# Shaping a minibinder against a Pseudomonas Ig-like domain

The target is an Ig-like domain-containing protein from Pseudomonas. The site considered here spans several β-strands, their neighboring loops and a little helix.

Target sequence: MNPHAACLALLALTLPFLCEPVQASTWQICQMELRIVEVLKQPYPQLQAQVVKVRSKSASVECPAQGSLLTFTPETPDYQATLPRRQWPGKGQSVRVDYRYLDGVCKGDGNSYACRIKHYPLMGR

Starting minibinder, 80 residues: MKKRTYVVTINDNEDQPILQGMAYEDGEIVSEEAILVKDLPKYKIEIEGDYVIFTSKKGKFRWRLDGFNEVARELIEKFL

Folding the sequences together gives this model.
């Protein structure tokens, strides 16, 4: 029996777990300051805003461009619910949104397609 | 003690609105599904108990009703 062979087998068994699927679940976050331009009703209620400032941790994060228009449904800070309509900001107000996305593959009705999961938590002023 | 929470919302995916259903545990996403909003007419959509049931030619799936945010609920009401 070779004790060195047993030790190498244990190391080999542990390494595959360290190399597997960690990176696929990381949120990409853009800290944004927005100015509300319009409250839209169609096709469903949304806010339209101009991006005043945007910051991210890395240039590889795909953030909305400063100066661009963004249409979104505002969410609670934990992004678990839509912000109640009475609490939506109005035209001309500035808000902070920690926009976050996760790139993945969406599935529905037997189809698979590339998609981006997005949240728009409204963080306040 | 944390349980699973559910969010169903509308977002854009490459210029097309999608209806997304997501599940979270401890703030981390654990499952997600989506359908294109333009494909909603292909489904029979029903509310049964605590669930919204989507039926198509290819089968059924369901999402928890209490996960639907206000805009997602307004959308699916057009198809009930």
């Amino acid at each position: 029996m070779n004790p060195h062979a047993a030790c190498l087998a244990l190391l080999a068994l542990t390494l595959p777990f360290l190399c597997e699927p960690v990176q696929a679940s990381t949120w990409q976050i853009c800290q944004m300051e927005l100015r509300i331009v319009e409250v839209l009703k169609q096709p469903y209620p949304q806010l339209q805003a101009q991006v005043v400032k945007v910051r991210s941790k890395s240039a590889s994060v795909e953030c909305p461009a400063q100066g661009s228009l963004l249409t979104f449904t505002p969410e609670t800070p934990d992004y678990q619910a839509t912000l109640p309509r009475r609490q939506w900001p109005g035209k001309g107000q500035s808000v902070r949104v920690d926009y976050r996305y996760l790139d993945g593959v969406c599935k529905g009705d037997g189809n698979s397609y590339a998609c981006r999961i997005k949240h728009y938590p409204l963080m306040g002023r | 003690m944390k349980k699973r929470t559910y969010v169903v919302t509308i977002n854009d995916n490459e210029d097309q609105p999608i209806l997304q259903g997501m599940a979270y545990e401890d703030g981390e996403i654990v499952s997600e599904e989506a359908i294109l909003v333009k494909d909603l007419p292909k489904y029979k959509i029903e509310i049964e108990g605590d669930y919204v049931i989507f039926t198509s030619k290819k089968g059924k799936f369901r999402w928890r009703l209490d996960g639907f945010n206000e805009v997602a609920r307004e959308l699916i009401e057009k198809f009930l």

Every structure and every effect on binding described here is a computational prediction, not a measurement.

At the start, binder strand 1 runs past target Q80, Y44 and K118, strand 2 meets target Y79 and H119, and strand 3 pairs with the backbone of target K107. Binder loops surround target D109, while binder V71, in helix 2, rests on target P45 and T73. Each round mutates the best design so far, and only improvements are carried forward.

## The Y44, Y113 and D109 loops of the target

Round 1. With I10S/V71D in place, the target is predicted to be engaged worse than by the starting design. Binder I10 lies against target Y44, and binder V71 against target P45 and T73. The variant cannot be placed reliably on the target. Making these nonpolar contacts polar is a plausible cause, though neither mutation is tested alone.

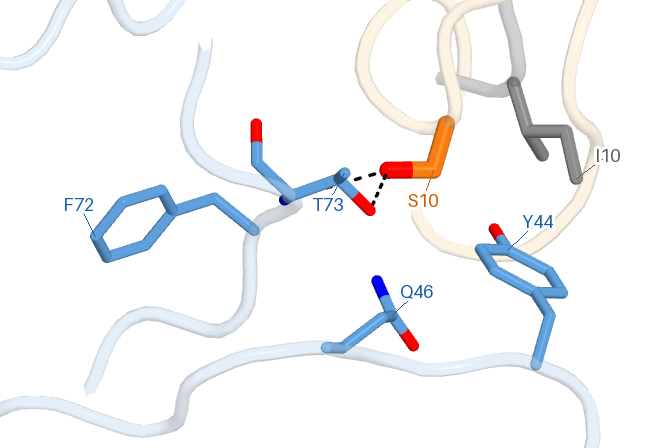
I10S beside target Y44, Q46 and T73, with the old side chain gray, the new one orange and target residues blue. Each close-up shows one of several predicted models, with close polar atoms joined by dashes; the text goes by what most predictions agree on, which may be fewer bonds.

Round 2. Once Y6H/I18E is in the sequence, affinity is expected to be higher, and both mutations are kept. Binder position 6, in strand 1, has no lasting contact either way. In strand 2, I18 has none either, but E18 grazes target Y113 and C115. Glutamate may suit the tyrosine's hydroxyl, although so light a contact explains little.

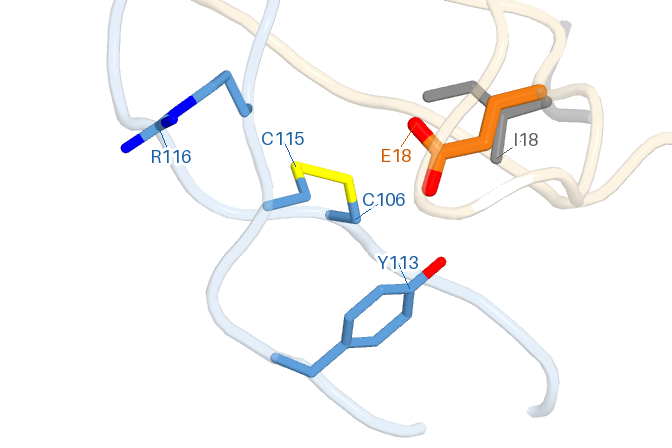
I18E near target C106, Y113, C115 and R116.

Round 3. For variant G59S, predicted affinity is higher than for the best design so far, so the serine stays. The loop glycine makes no consistent contact, whereas serine sits against target D109. Binder Y43 also gains contact with that aspartate, and binder S56 a hydrogen bond to it. Serine, being less flexible than glycine, may steady the loop around the carboxylate.

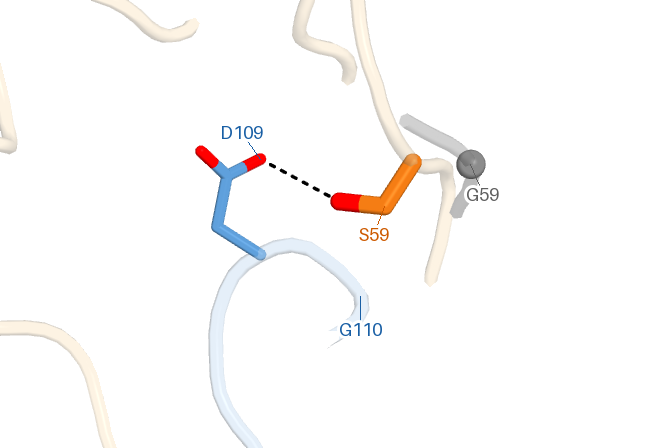
G59S next to target D109 and G110.

## The target strands around C106, I117 and K118

Round 4. Once I10V/M22L/E32V is made, the modelled interaction is strengthened, and all three mutations carry forward. Binder V10 only brushes target Y44, and binder L22 keeps methionine's contact with target I117. In strand 3, binder E32 touches target V105 and C106 and hydrogen bonds to the V105 backbone. Valine instead covers target C106 and I117 and pairs backbone to backbone with K107. A nonpolar, strand-favoring residue plausibly fits here, but its share of the gain is not isolated.

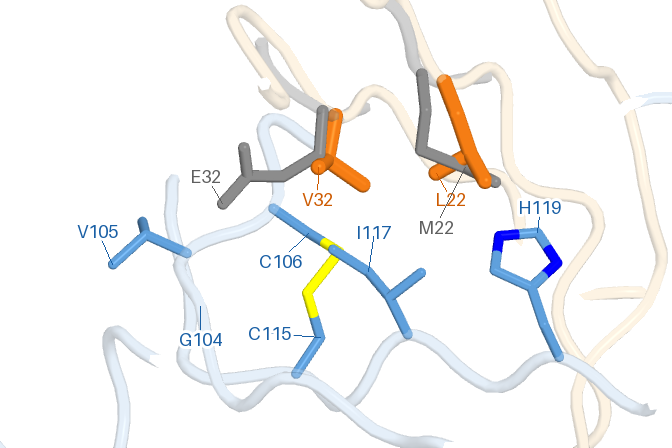
E32V and M22L with target V105, C106, I117 and H119.

Round 5. With D12T/E18A in place, computed engagement is far worse than for the best design so far. Binder D12 hydrogen bonds through its backbone to target K118, while threonine turns to target Y44 and the backbone of target T71. Alanine loses the packing and hydrogen bond that binder E18 now has with target Y113. The binder shifts and gives up some contact with target D109, suggesting that one or both residues help position it.

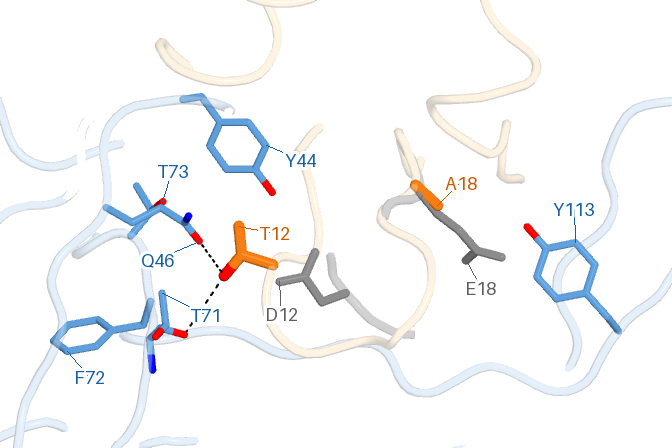
D12T and E18A near target Y44, T71 and Y113, with the old binder laid onto the new pose.

Round 6. Once Q20G/K58R is in the sequence, predicted affinity is much lower. Binder R58 keeps lysine's contact with target D109 and adds a salt bridge. Glycine, however, removes the hydrogen bond from binder Q20 to the target R116 backbone, and binder N11 and D12 lose contacts with target K118. Glycine may loosen strand 2 by more than a salt bridge can repay.

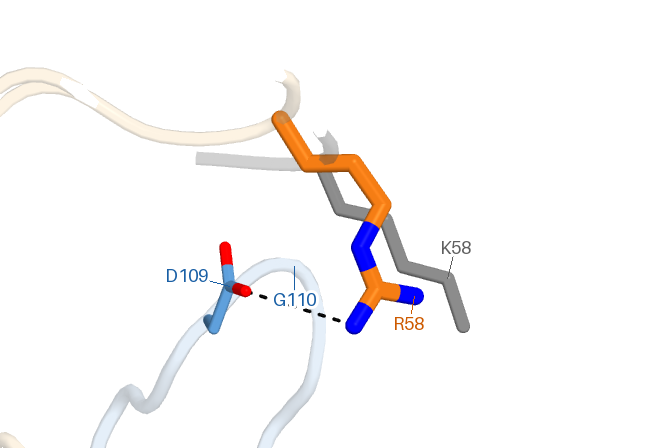
K58R beside target D109 and G110.

Round 7. Variant I29R/S59F/N69K has far lower computed affinity than the best design so far. Beforehand, binder I29 in strand 3 leans on target L102, loop residue S59 hydrogen bonds to target D109, and loop residue N69 skims target T82. Afterward, no dependable binding arrangement emerges. Charge at a nonpolar contact and a bulky ring replacing a hydroxyl are both suspects, but the cause is unresolved.

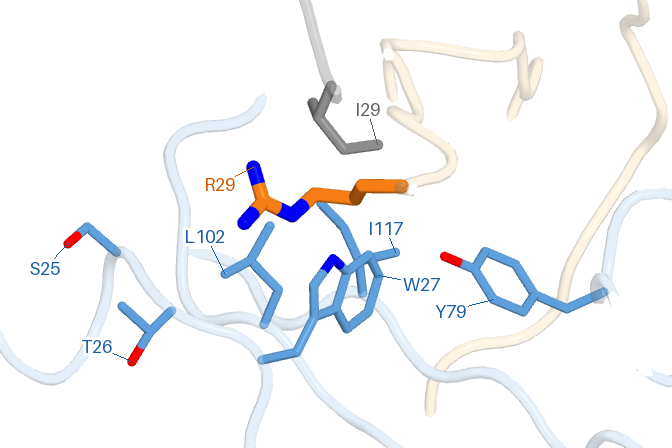
I29R near target W27, L102 and I117, with the variant laid onto the earlier design's pose.

Round 8. Once D12Y/V32Q is made, the predicted interaction is undermined. Binder Y12 settles on target Y44 and, like threonine earlier, loses the backbone hydrogen bond to target K118. Binder Q32 retains valine's contacts and adds packing and a hydrogen bond at target V105. Extra contacts need not help: the lost bond, or a polar amide on a nonpolar patch, may outweigh them.

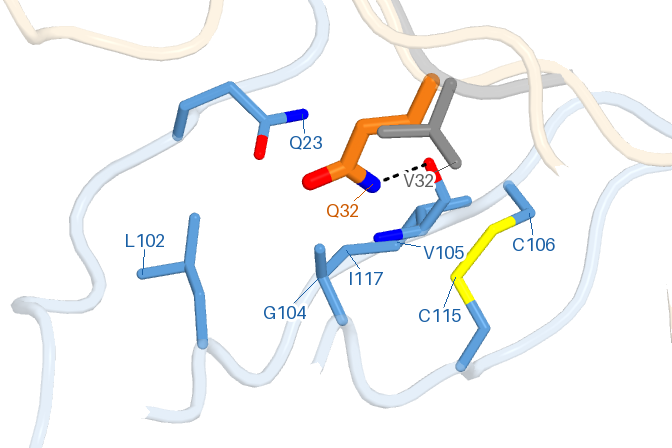
V32Q among target V105, C106 and I117.

Round 9. With N11H/E33D in place, the target is predicted to be held far less well. Binder position 33, in strand 3, only grazes target K107 with either acid. Binder H11 still touches target K118 but lacks asparagine's hydrogen bond to its backbone. Binder D12 switches from target K118 to Y44, and contacts with target Q80 and Y113 are lost, so the ring may be displacing strand 1.

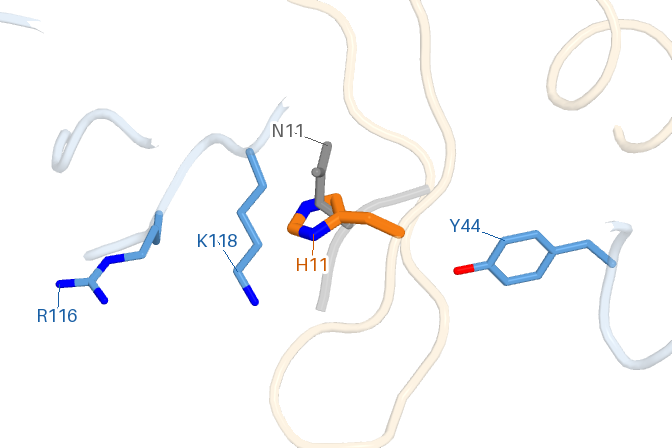
N11H with target Y44, R116 and K118.

## The target surface from T82 to Y44 and R116

Round 10. Once N69D/V71E is in the sequence, expected affinity is much lower. Binder N69 lightly meets target T82, and binder V71 now rests on target Y44 and T73. The variant has no trustworthy pose, echoing the one containing V71D. An acid at binder position 71 probably suits this uncharged patch poorly, and nearby target E75 could repel either new carboxylate.

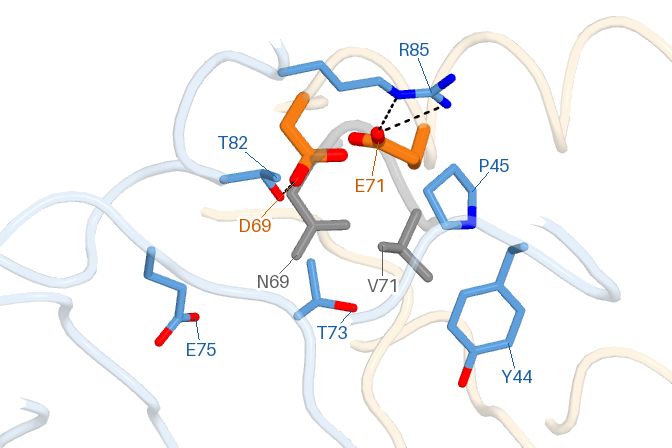
V71E and N69D near target Y44, T73, E75 and T82.

Round 11. For variant N13E, predicted affinity is similar to that of the best design so far, and asparagine stays. Binder N13, in strand 1, touches target R116 and hydrogen bonds to its backbone. Glutamate exchanges this for a salt bridge with target K118, apparently an even trade.

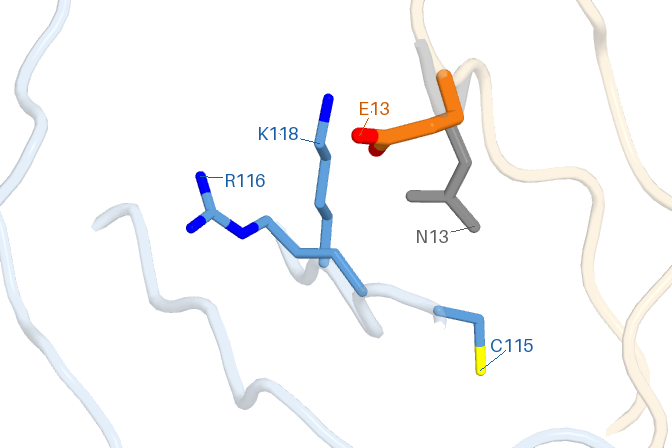
N13E beside target C115, R116 and K118.

Round 12. Once V10W/Q20I is made, the modelled interaction is weakened. Tryptophan covers target Y44 more fully than valine, but isoleucine cannot reproduce glutamine's hydrogen bond to the target R116 backbone. Packing against target K118, Y113 and P45 also slips. Either the large ring or the missing amide could be responsible.

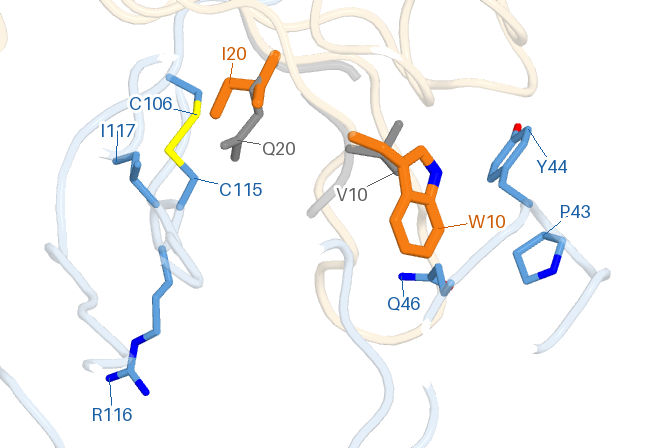
Q20I and V10W with target P43, Y44 and R116.

## The target's E75–T82 loop

Round 13. With Y24I/N69Q/V71M in place, predicted engagement is worse than for the best design so far. Binder Q69 gains a hydrogen bond to target E75 and contact with A81, and binder M71 preserves valine's contacts. Binder Y24, however, lies on target Y79 and hydrogen bonds to H119, whereas isoleucine merely skims target Q80. Binder T5 and V7 also lose hold of that glutamine. These losses seem to outweigh the gains.

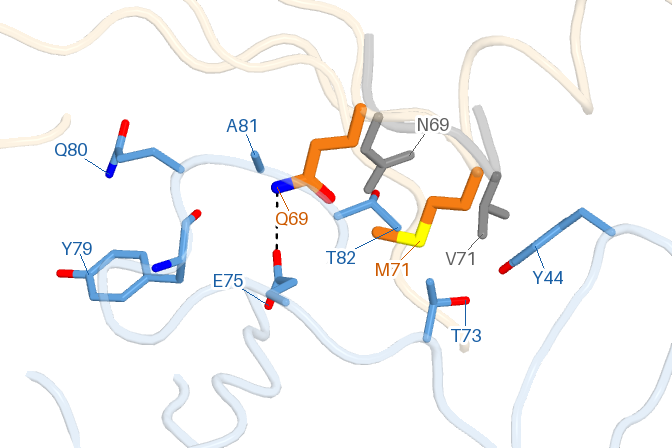
V71M and N69Q near target Y44, T73, E75 and A81.

Round 14. Once T5S/V7Y is in the sequence, computed affinity is higher, and the pair is kept. Serine gives up threonine's hydrogen bond to target Q80, and binder Y24 leaves target Y79. But where binder V7 reaches only target Q80, tyrosine spreads across target E75, Q80, A81 and H119 and hydrogen bonds to E75. A broad ring with a polar tip likely suits this surface, though it is not tested alone.

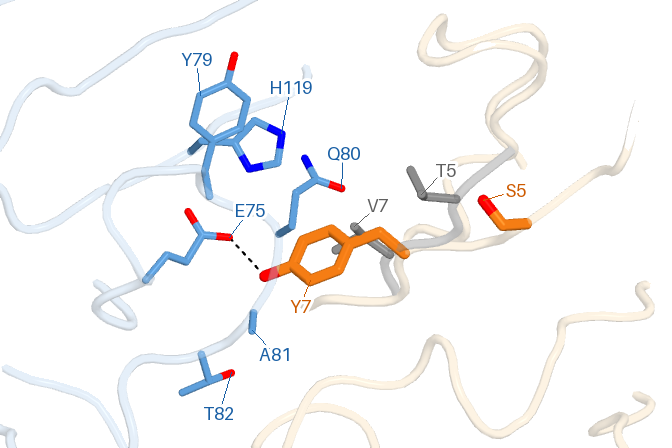
V7Y and T5S with target E75, Q80, A81 and H119.

## The target's W27, K118 and D109 side chains

Round 15. Variant T9I/I29L has about the same predicted affinity as the best design so far and is not adopted. Binder position 9, in strand 1, stays peripheral, with isoleucine brushing target K118 as well as E75. At binder position 29, leucine trades target W27 for I117, seemingly one nonpolar contact for an equivalent.

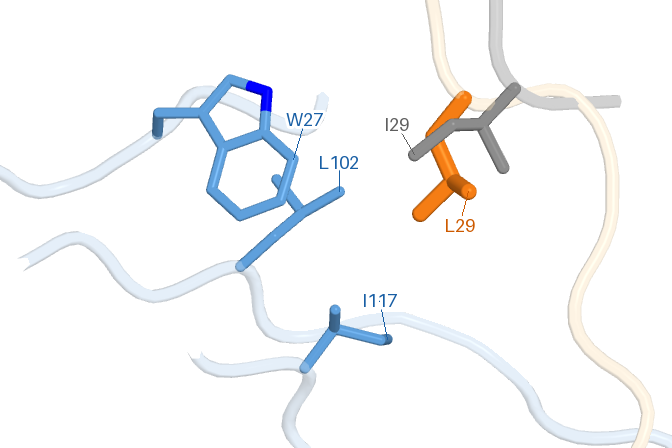
I29L among target W27, L102 and I117.

Round 16. Once N11D/Y43R is made, the predicted interaction is strengthened, and both mutations are kept. Binder D11 replaces asparagine's packing and hydrogen bond at target K118 with a salt bridge. In a binder loop, R43 keeps tyrosine's contact with target D109 and forms a salt bridge too. Matching charges probably explains the joint gain, which comes despite losses including the bond from binder Q20 to target R116.

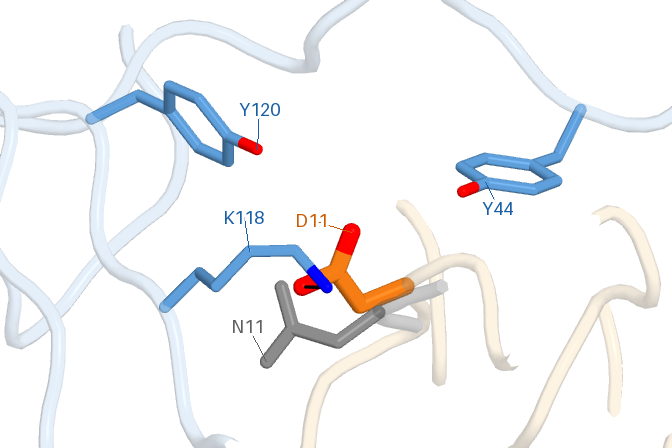
N11D beside target Y44, K118 and Y120.

## The whole interface

The best design overall comes from round 16 and carries T5S/Y6H/V7Y/I10V/N11D/I18E/M22L/E32V/Y43R/G59S. It is predicted to bind far better than the start, with a confidently modelled interface.

Final sequence: MKKRSHYVTVDDNEDQPELQGLAYEDGEIVSVEAILVKDLPKRKIEIEGDYVIFTSKKSKFRWRLDGFNEVARELIEKFL

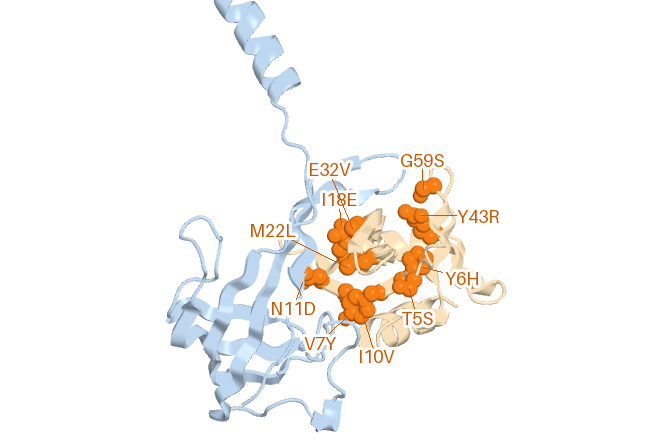
The final complex, with the target pale blue, the binder pale orange and side chains that differ from the start as orange spheres.

Most mutations were tried in groups, so preferences at single positions are inferences. The predictions favor a nonpolar center, with binder L22, I29 and V32 covering target W27, L102, C106 and I117, and binder strand 3 paired with the target K107 backbone. Around it they favor complementary polar groups: binder D11 at target K118, binder E18 at target Y113, and binder R43, S56 and S59 at target D109. On the flanks, they favor tyrosine at binder position 7 for the target's E75 loop, and valines at binder positions 10 and 71 for target Y44.

The predictions disfavor variants that put charge at binder positions 29 or 71, place a large ring at 10 or 59, or replace binder D12, Q20, Y24 or N69. They also suggest that a new salt bridge or packing contact is worth having only when it outweighs whatever it displaces.